User: A tyrosine sits between a glycine and a short loop in this site on an AtaL-like protein from Actinomycetes. How does my 82-residue minibinder meet it?

Target: MIMFTHTVPIGLFADESSPNLLDQLWTSLVHKAENPVGYVPAITEAKVVERYSDGFLREILVRDELRYRERVTLVPRERVVFDQLDDPLHSLITNELGQGADGGFTYTLCVTLSPAGLARTQQDPGFLVASDTIFYDTARASANTLRLTALMFQAA

Starting binder: MEARERLLEELMEELNPEFRRLFENYMEELRKKGKIDEETAAKIFKAFKRQAERVYEEDGDFFEFLLAYTLAGAVAYFFVSR

Predicted structure:
């Protein structure tokens, strides 16, 4: 089993702001999960097709061609879990909020390969390196936009 | 308020001049609209996306592209929710 895991700082600290900061970051993370167009370039359409007490089922259109379903589980103020129902190469994606030793908030992206995804890394070593780079860059960009959106909602 | 502007300036410094110019034009267009509906935001964002993809094809820096792209999405969301 191969998991890509990237933890990056968000650049905000619990002791610098009101108790609302974690909630603001969580709200931004949920908004991104419900509205991925504008955050994930490959996703060209998205909609929530069914809602549950702990999350929702979303349907996404990738590059105007492929429809994937994702069962999204919300663990409040901790993580969003995306179970991939139709993705041939990735089985699970997790977006997690955390705190480092210095009290700074962190963002962790974890992507788990399916059996077919693992096979692909064995056939094409470039796929492993490219995936790792893409996911690291994605984690960095996500952390920056979470920081911005959290701050934008404070004084509104 | 000043903290938000300072953060945005810091993020903009990570973008090359072409992405920065593209994002600034996008911000100006959103400011002209004030609060906007989701349909209007989607149309403006789609135009931004096409231009950013063209710049990325010429320049090739994936992180800069992702940062510019996701900043545009985050800002558009702000203008919808105001």
């Amino acid at each position: 089993m191969i998991m890509f895991t990237h933890t990056v700082p968000i650049g905000l600290f619990a002791d610098e702001s009101s108790p609302n900061l974690l909630d603001q970051l969580w709200t931004s993370l949920v908004h991104k999960a419900e509205n991925p167009v504008g955050y994930v370039p490959a996703i060209t359409e998205a909609k929530v097709v069914e809602r549950y007490s702990d999350g929702f089922l979303r349907e996404i259109l990738v590059r105007d061609e492929l429809r994937y379903r994702e069962r999204v589980t919300l663990v409040p103020r901790e993580r969003v879990v995306f179970d991939q129902l139709d993705d041939p190469l990735h089985s699970l994606i997790t977006n997690e909020l955390g705190q480092g030793a210095d009290g700074g908030f962190t963002y962790t992206l974890c992507v788990t390969l399916s059996p077919a995804g693992l096979a692909r890394t064995q056939q094409d070593p470039g796929f492993l390196v490219a995936s790792d780079t893409i996911f690291y860059d994605t984690a960095r960009a996500s952390a920056n936009t979470l920081r911005l959106t959290a701050l934008m909602f404070q004084a509104a | 308020m000043e903290a938000r502007e300072r953060l945005l300036e810091e993020l903009m410094e990570e973008l090359n001049p072409e992405f920065r110019r593209l994002f600034e034009n996008y911000m100006e267009e959103l400011r002209k609209k004030g609060k906007i509906d989701e349909e209007t935001a989607a149309k403006i964002f789609k135009a931004f996306k096409r231009q950013a993809e063209r710049v990325y094809e010429e320049d090739g820096d994936f992180f800069e592209f992702l940062l510019a792209y996701t900043l545009a999405g985050a800002v558009a969301y702000f203008f919808v929710s105001r």

Reply: All structures and binding effects here are predictions from modelled interfaces, not measurements. That tyrosine is the target's Tyr39, and binder Tyr69 and Thr70, both on helix 4, rest against it. Helix 4 also follows the target from Ile134 to Phe153, while binder helix 1 lies beside the stretch from Asn144 to Met152.

User: What does L11I/K49R/F65Y do?

Reply: The modelled interface deteriorates, so the starting binder remains the parent sequence. Binder Leu11 rests on target Asn144, whereas isoleucine only grazes Arg147 and Leu148. Binder Arg49 stays peripheral, and Tyr65 keeps the contact with target Pro41. Isoleucine's branching may fit poorly, but hydrogen bonds appear elsewhere, so the contacts do not fully explain the result.

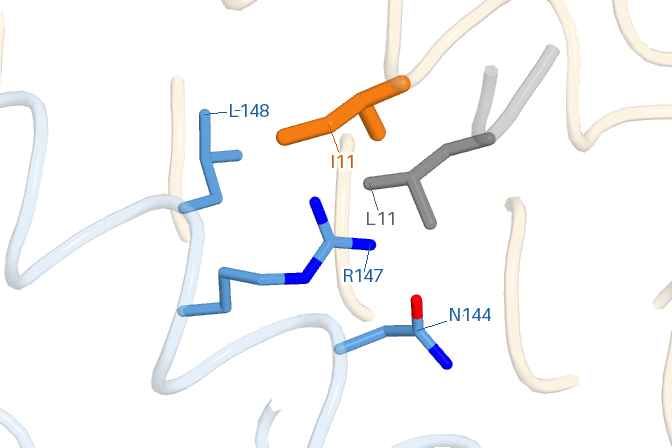
L11I beside target Asn144, Arg147 and Leu148, with the old side chain gray, the new one orange and target residues blue. Only one of the repeated predictions is pictured each time, with dashes for its possible hydrogen bonds; only those that persist from model to model count as bonds in the text.

User: And Y69W/L71Y/F78L?

Reply: It deteriorates sharply, and no reliable pose emerges. In the parent sequence, Tyr69 covers target Gly38 through Pro41, Leu71 skims target Thr145 and Leu148, and Phe78 meets target Met152. Two bulkier side chains may crowd helix 4 while the third edit removes a ring, but their effects cannot be separated.

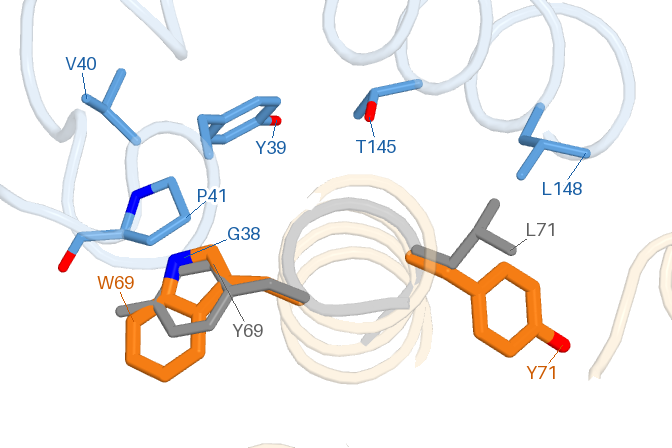
Y69W and L71Y with target Gly38 to Pro41, Thr145 and Leu148.

User: What about F63Y/T70S/L71M?

Reply: The modelled interface improves, and this variant becomes the parent sequence. Binder Tyr63 keeps the ring's contacts with target Asp137, Arg140 and Ala141 and adds a hydrogen bond to Asn144. Binder Ser70 still sits against target Tyr39 and Thr145, now hydrogen bonding to the latter. Flexible Met71 settles onto target Leu148, which leucine hardly reaches. Any of these may contribute.

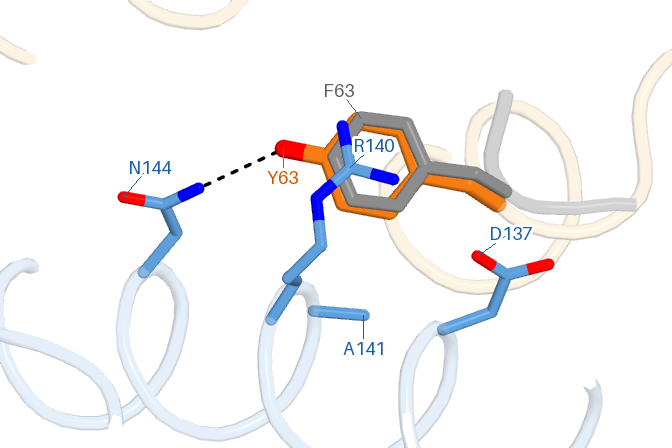
F63Y among target Asp137, Arg140, Ala141 and Asn144.

User: How does R4N/E10R fare?

Reply: The modelled interface is essentially unchanged, and the parent sequence stays. On binder helix 1, Asn4 keeps arginine's contact with target Met152 but loses Leu151. Binder Glu10 only brushes target Arg147, and Arg10 finds no steady partner, which may be why reversing the charge matters little.

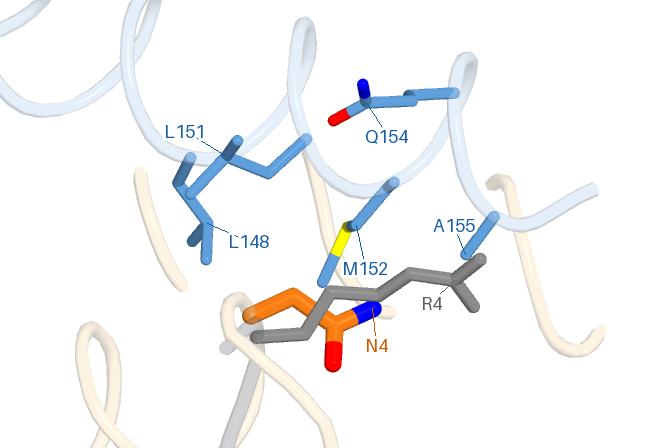
R4N near target Leu148, Leu151 and Met152.

User: What happens with L7R/A74G?

Reply: A large deterioration follows. Binder Leu7 lies against target Arg147, Leu148 and Leu151, but arginine leaves that patch and hydrogen bonds to the backbone of target Gly11. On helix 4, Gly74 lacks the methyl group that meets target Tyr39. A positive charge probably suits two leucines and another arginine poorly, and glycine may also loosen the helix.

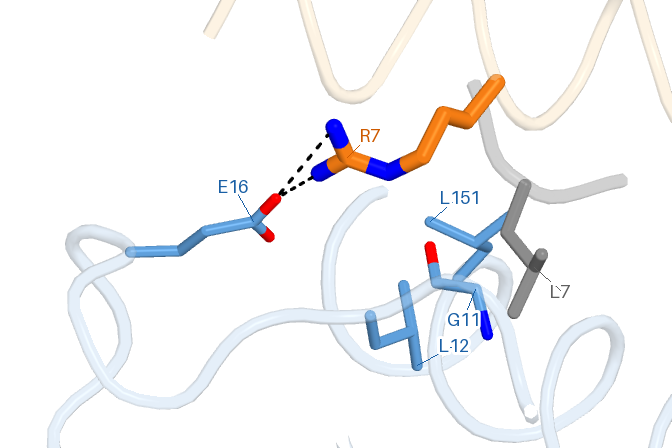
L7R with target Gly11, Leu12, Glu16 and Leu151, the old binder laid onto the new pose.

User: And A3L/L7F/K49L?

Reply: The modelled interface deteriorates severely, leaving no dependable pose. In the parent sequence, Ala3 grazes target Leu151, Lys49 skims target Pro41, Ile43 and Thr44, and Leu7 occupies its patch around target Leu148. Without new contacts to compare, the responsible edit is unclear.

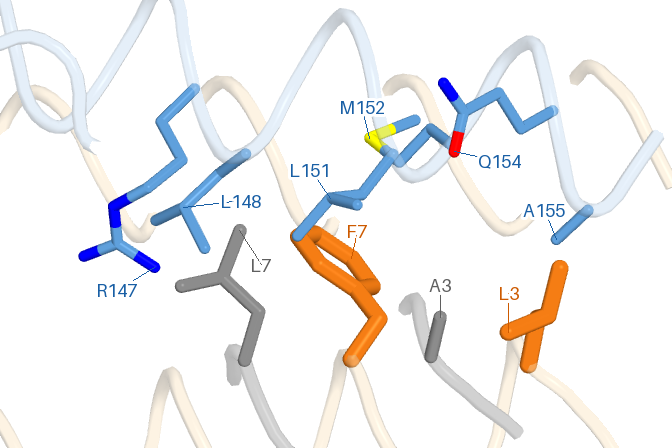
L7F and A3L beside target Arg147, Leu148, Leu151 and Met152.

User: What comes of L11V/L67F/Y69A?

Reply: It deteriorates markedly. Binder Tyr69 spans target Gly38 through Pro41 and hydrogen bonds to the Val37 backbone, while alanine keeps only Pro41. Binder Val11 withdraws from target Asn144, although Phe67 now reaches it, and Ser70 trades its bond to target Thr145 for one to the Tyr39 backbone. Losing the broad tyrosine ring is a plausible cause, though it is not isolated.

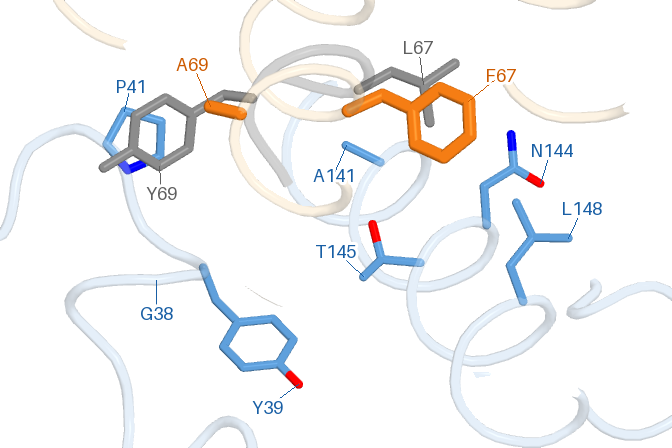
Y69A and L67F with target Gly38, Tyr39, Pro41 and Asn144.

User: How about A3S/R4E/Y77M?

Reply: The modelled interface holds level, and the edits are not kept. Binder Ser3 brushes target Leu151 as alanine does, and Glu4 retains target Met152 while losing Leu151. On helix 4, Met77 preserves tyrosine's contact with target His31 and also reaches Phe153, suggesting that a flexible nonpolar chain can replace this ring.

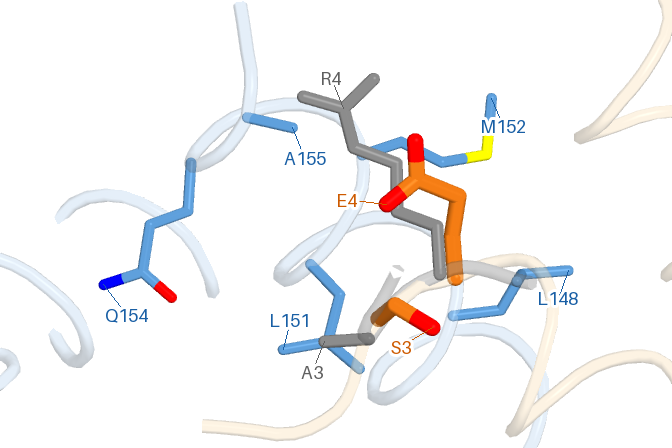
R4E and A3S near target Leu151, Met152 and Ala155.

User: What does L7F/Q51K do?

Reply: This variant improves the modelled interface and becomes the parent sequence. Binder Phe7 keeps leucine's contacts with target Arg147, Leu148 and Leu151 and extends to Asn144. Binder position 51, on helix 3, has no steady target contact before or after, so the broader ring is the likelier cause. That suggests A3L/L7F/K49L suffers from its other edits or from the combination.

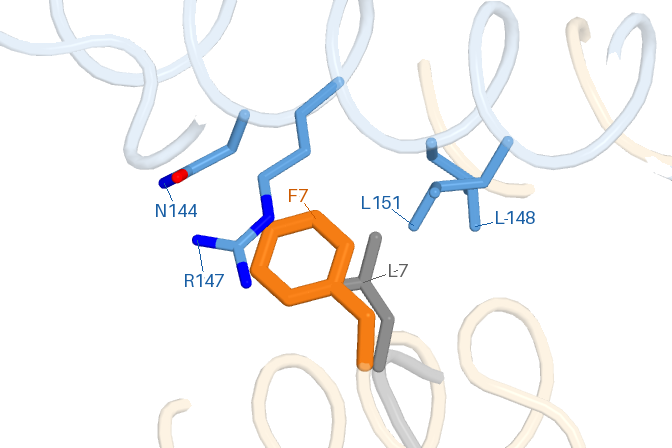
L7F against target Asn144, Arg147, Leu148 and Leu151.

User: And F45L/Y63F?

Reply: There is no clear change, so the parent sequence stands. On binder helix 3, Leu45 has a fainter contact with target Gly38 than phenylalanine does. Binder Phe63 loses the hydrogen bond to target Asn144 but keeps the ring contacts. The hydroxyl seems dispensable here, though new contacts, including binder Leu67 on target Asn144, may compensate.

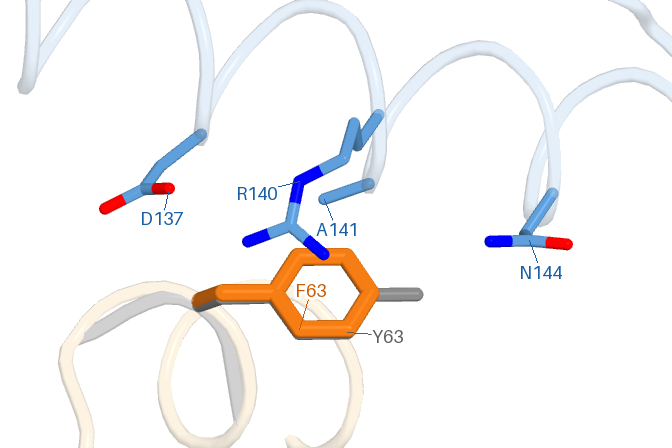
Y63F beside target Asp137, Arg140, Ala141 and Asn144.

User: What about E2P/E14I/Y63E?

Reply: The modelled interface deteriorates greatly, and the binder cannot be placed with confidence. Glutamate at binder position 63 removes the ring and would put a negative charge near target Asp137, which may be unfavorable. Binder Glu2 and Glu14 only graze target Ala155 and Asn144, respectively, but their replacements could also contribute.

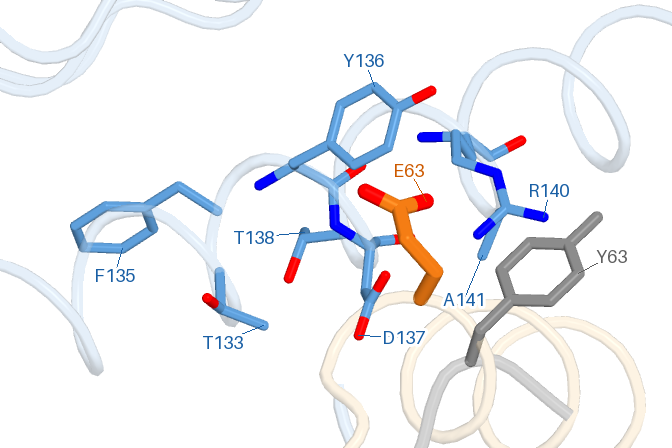
Y63E with target Asp137, Arg140 and Ala141, the variant laid onto the earlier design's pose.

User: How does F7L/Y63F/S70T fare?

Reply: Restoring these starting residues makes the modelled interface deteriorate steeply. Binder Leu7 no longer reaches target Asn144, and Phe63 cannot hydrogen bond to it. Binder Thr70 keeps serine's contacts, including the bond to target Thr145. Since Y63F is tolerated alongside F45L, the loss of Phe7, or of both links to Asn144 together, looks more important, although threonine's extra methyl may matter too.

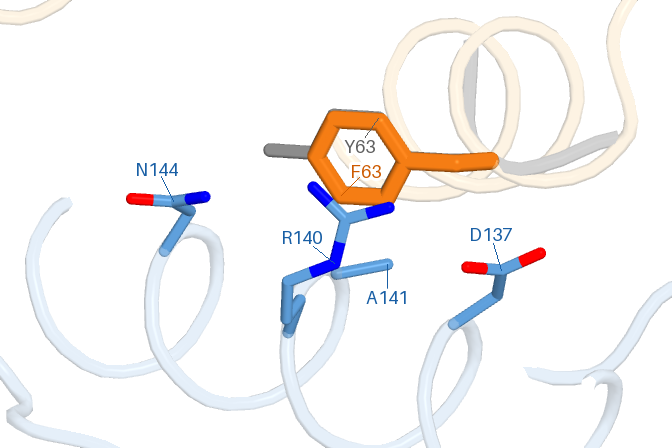
Y63F with target Asp137, Arg140, Ala141 and Asn144.

User: What happens with A3Q/R4E/L67R?

Reply: It deteriorates substantially. Binder Arg67 presses on target Asn144, which leucine only skims, while Gln3 and Glu4 have no steady contact and Phe7 loses target Asn144, Arg147 and Leu148. R4E is tolerated in an earlier variant, so one reading is that the long, charged Arg67 displaces helix 1, with A3Q possibly contributing.

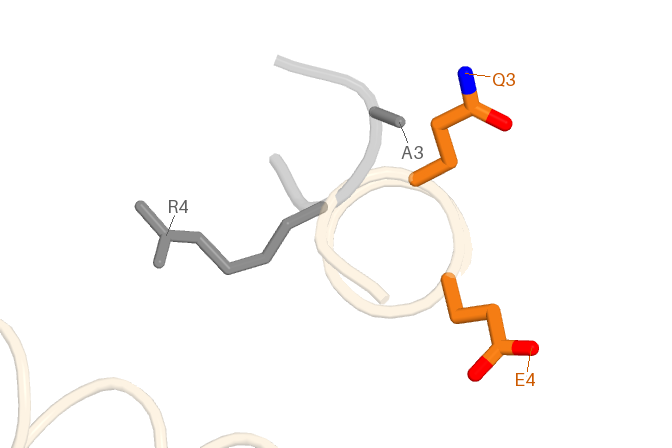
R4E and A3Q, with the old binder laid onto the new pose.

User: And F45T/A74H/Y77S?

Reply: The deterioration is large. Binder His74 goes well beyond alanine's light touch, meeting target Tyr39, Leu148, Thr149 and Met152 and hydrogen bonding to Thr149. However, Thr45 loses target Gly38, Ser77 loses target His31 and Phe153, and binder Tyr69 and Ser70 lose their hydrogen bonds to the target. Histidine may wedge helix 4 out of position, or the two smaller side chains may give up too much surface.

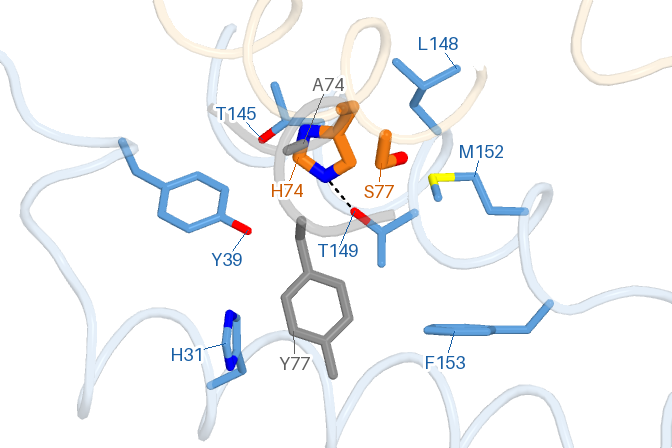
A74H and Y77S among target His31, Tyr39, Thr149, Met152 and Phe153.

User: What comes of F7Y/A42K/D59T?

Reply: The modelled interface stays about the same, and the parent sequence is retained. Binder Tyr7 keeps phenylalanine's contacts and adds a hydrogen bond to target Asn144, perhaps offset by Ser70 losing its bond to target Thr145. Binder positions 42, on helix 3, and 59, in a loop, have no lasting target contact either way.

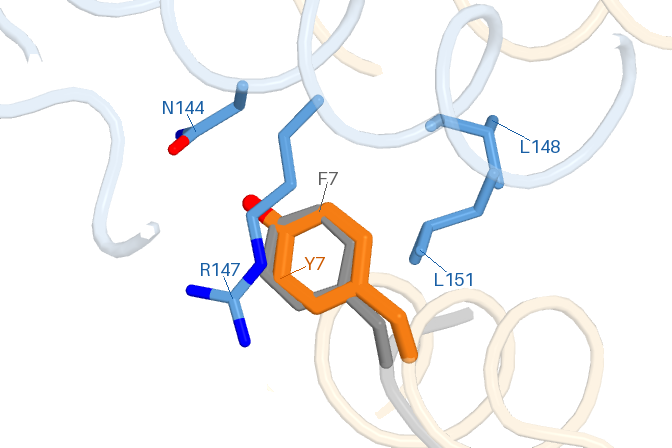
F7Y beside target Asn144, Arg147, Leu148 and Leu151.

User: How about F7Y/Y77R?

Reply: Little changes overall, so neither edit is carried forward. Binder Tyr7 again hydrogen bonds to target Asn144. Binder Arg77 leaves target His31 and Phe153 to lie against Tyr39 and hydrogen bond with it, while binder Tyr69 loses its bond to target Val37. The gains and losses may cancel.

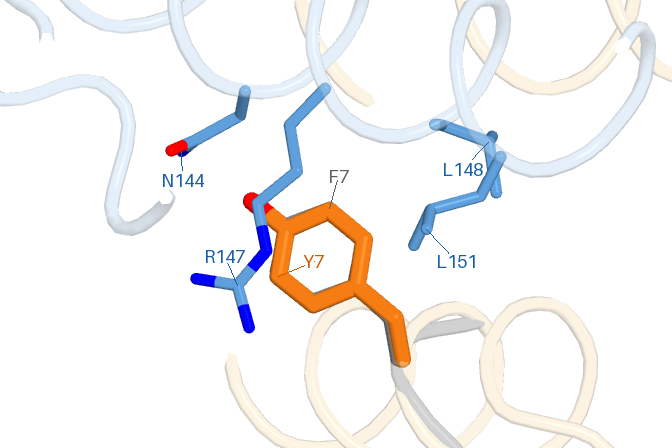
F7Y with target Asn144, Arg147, Leu148 and Leu151.

User: Which design comes out best, and what does this target want?

Reply: The best carries L7F/Q51K/F63Y/T70S/L71M, and its interface is confidently modelled and improves on the start.

Final binder: MEARERFLEELMEELNPEFRRLFENYMEELRKKGKIDEETAAKIFKAFKRKAERVYEEDGDFYEFLLAYSMAGAVAYFFVSR

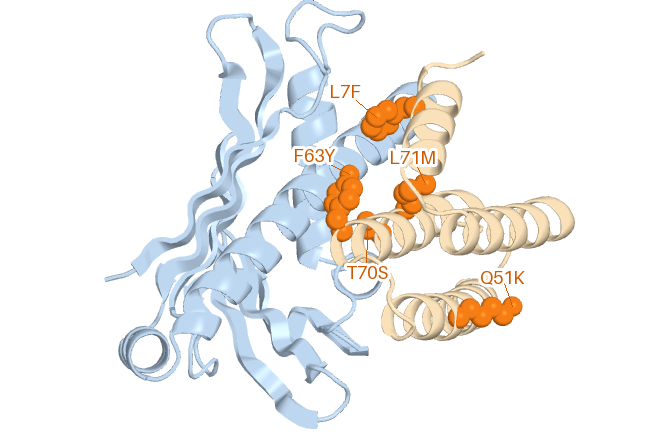
The whole final complex, target pale blue and binder pale orange, with side chains that differ from the start as orange spheres.

The predictions favor an interface carried by binder helix 4 and supported by helix 1. They favor aromatic rings at three binder positions: phenylalanine or tyrosine at 7, over target Asn144, Arg147, Leu148 and Leu151; tyrosine at 63, over target Asp137, Arg140 and Ala141, with phenylalanine tolerated in one setting; and tyrosine at 69, across target Gly38 through Pro41.

Small, polar Ser70 against target Thr145 and flexible Met71 on target Leu148 are favored as part of a joint edit. Nonpolar binder residues Leu11, Leu66 and Phe78 add packing, while positions 4 and 77 accept some quite different side chains that keep a target contact.

The predictions disfavor variants with arginine at binder position 7 or 67, glutamate at 63, alanine or tryptophan at 69, glycine or histidine at 74, serine at 77, or isoleucine or valine at 11. Each of these comes with other edits, so they are warnings about combinations rather than isolated effects.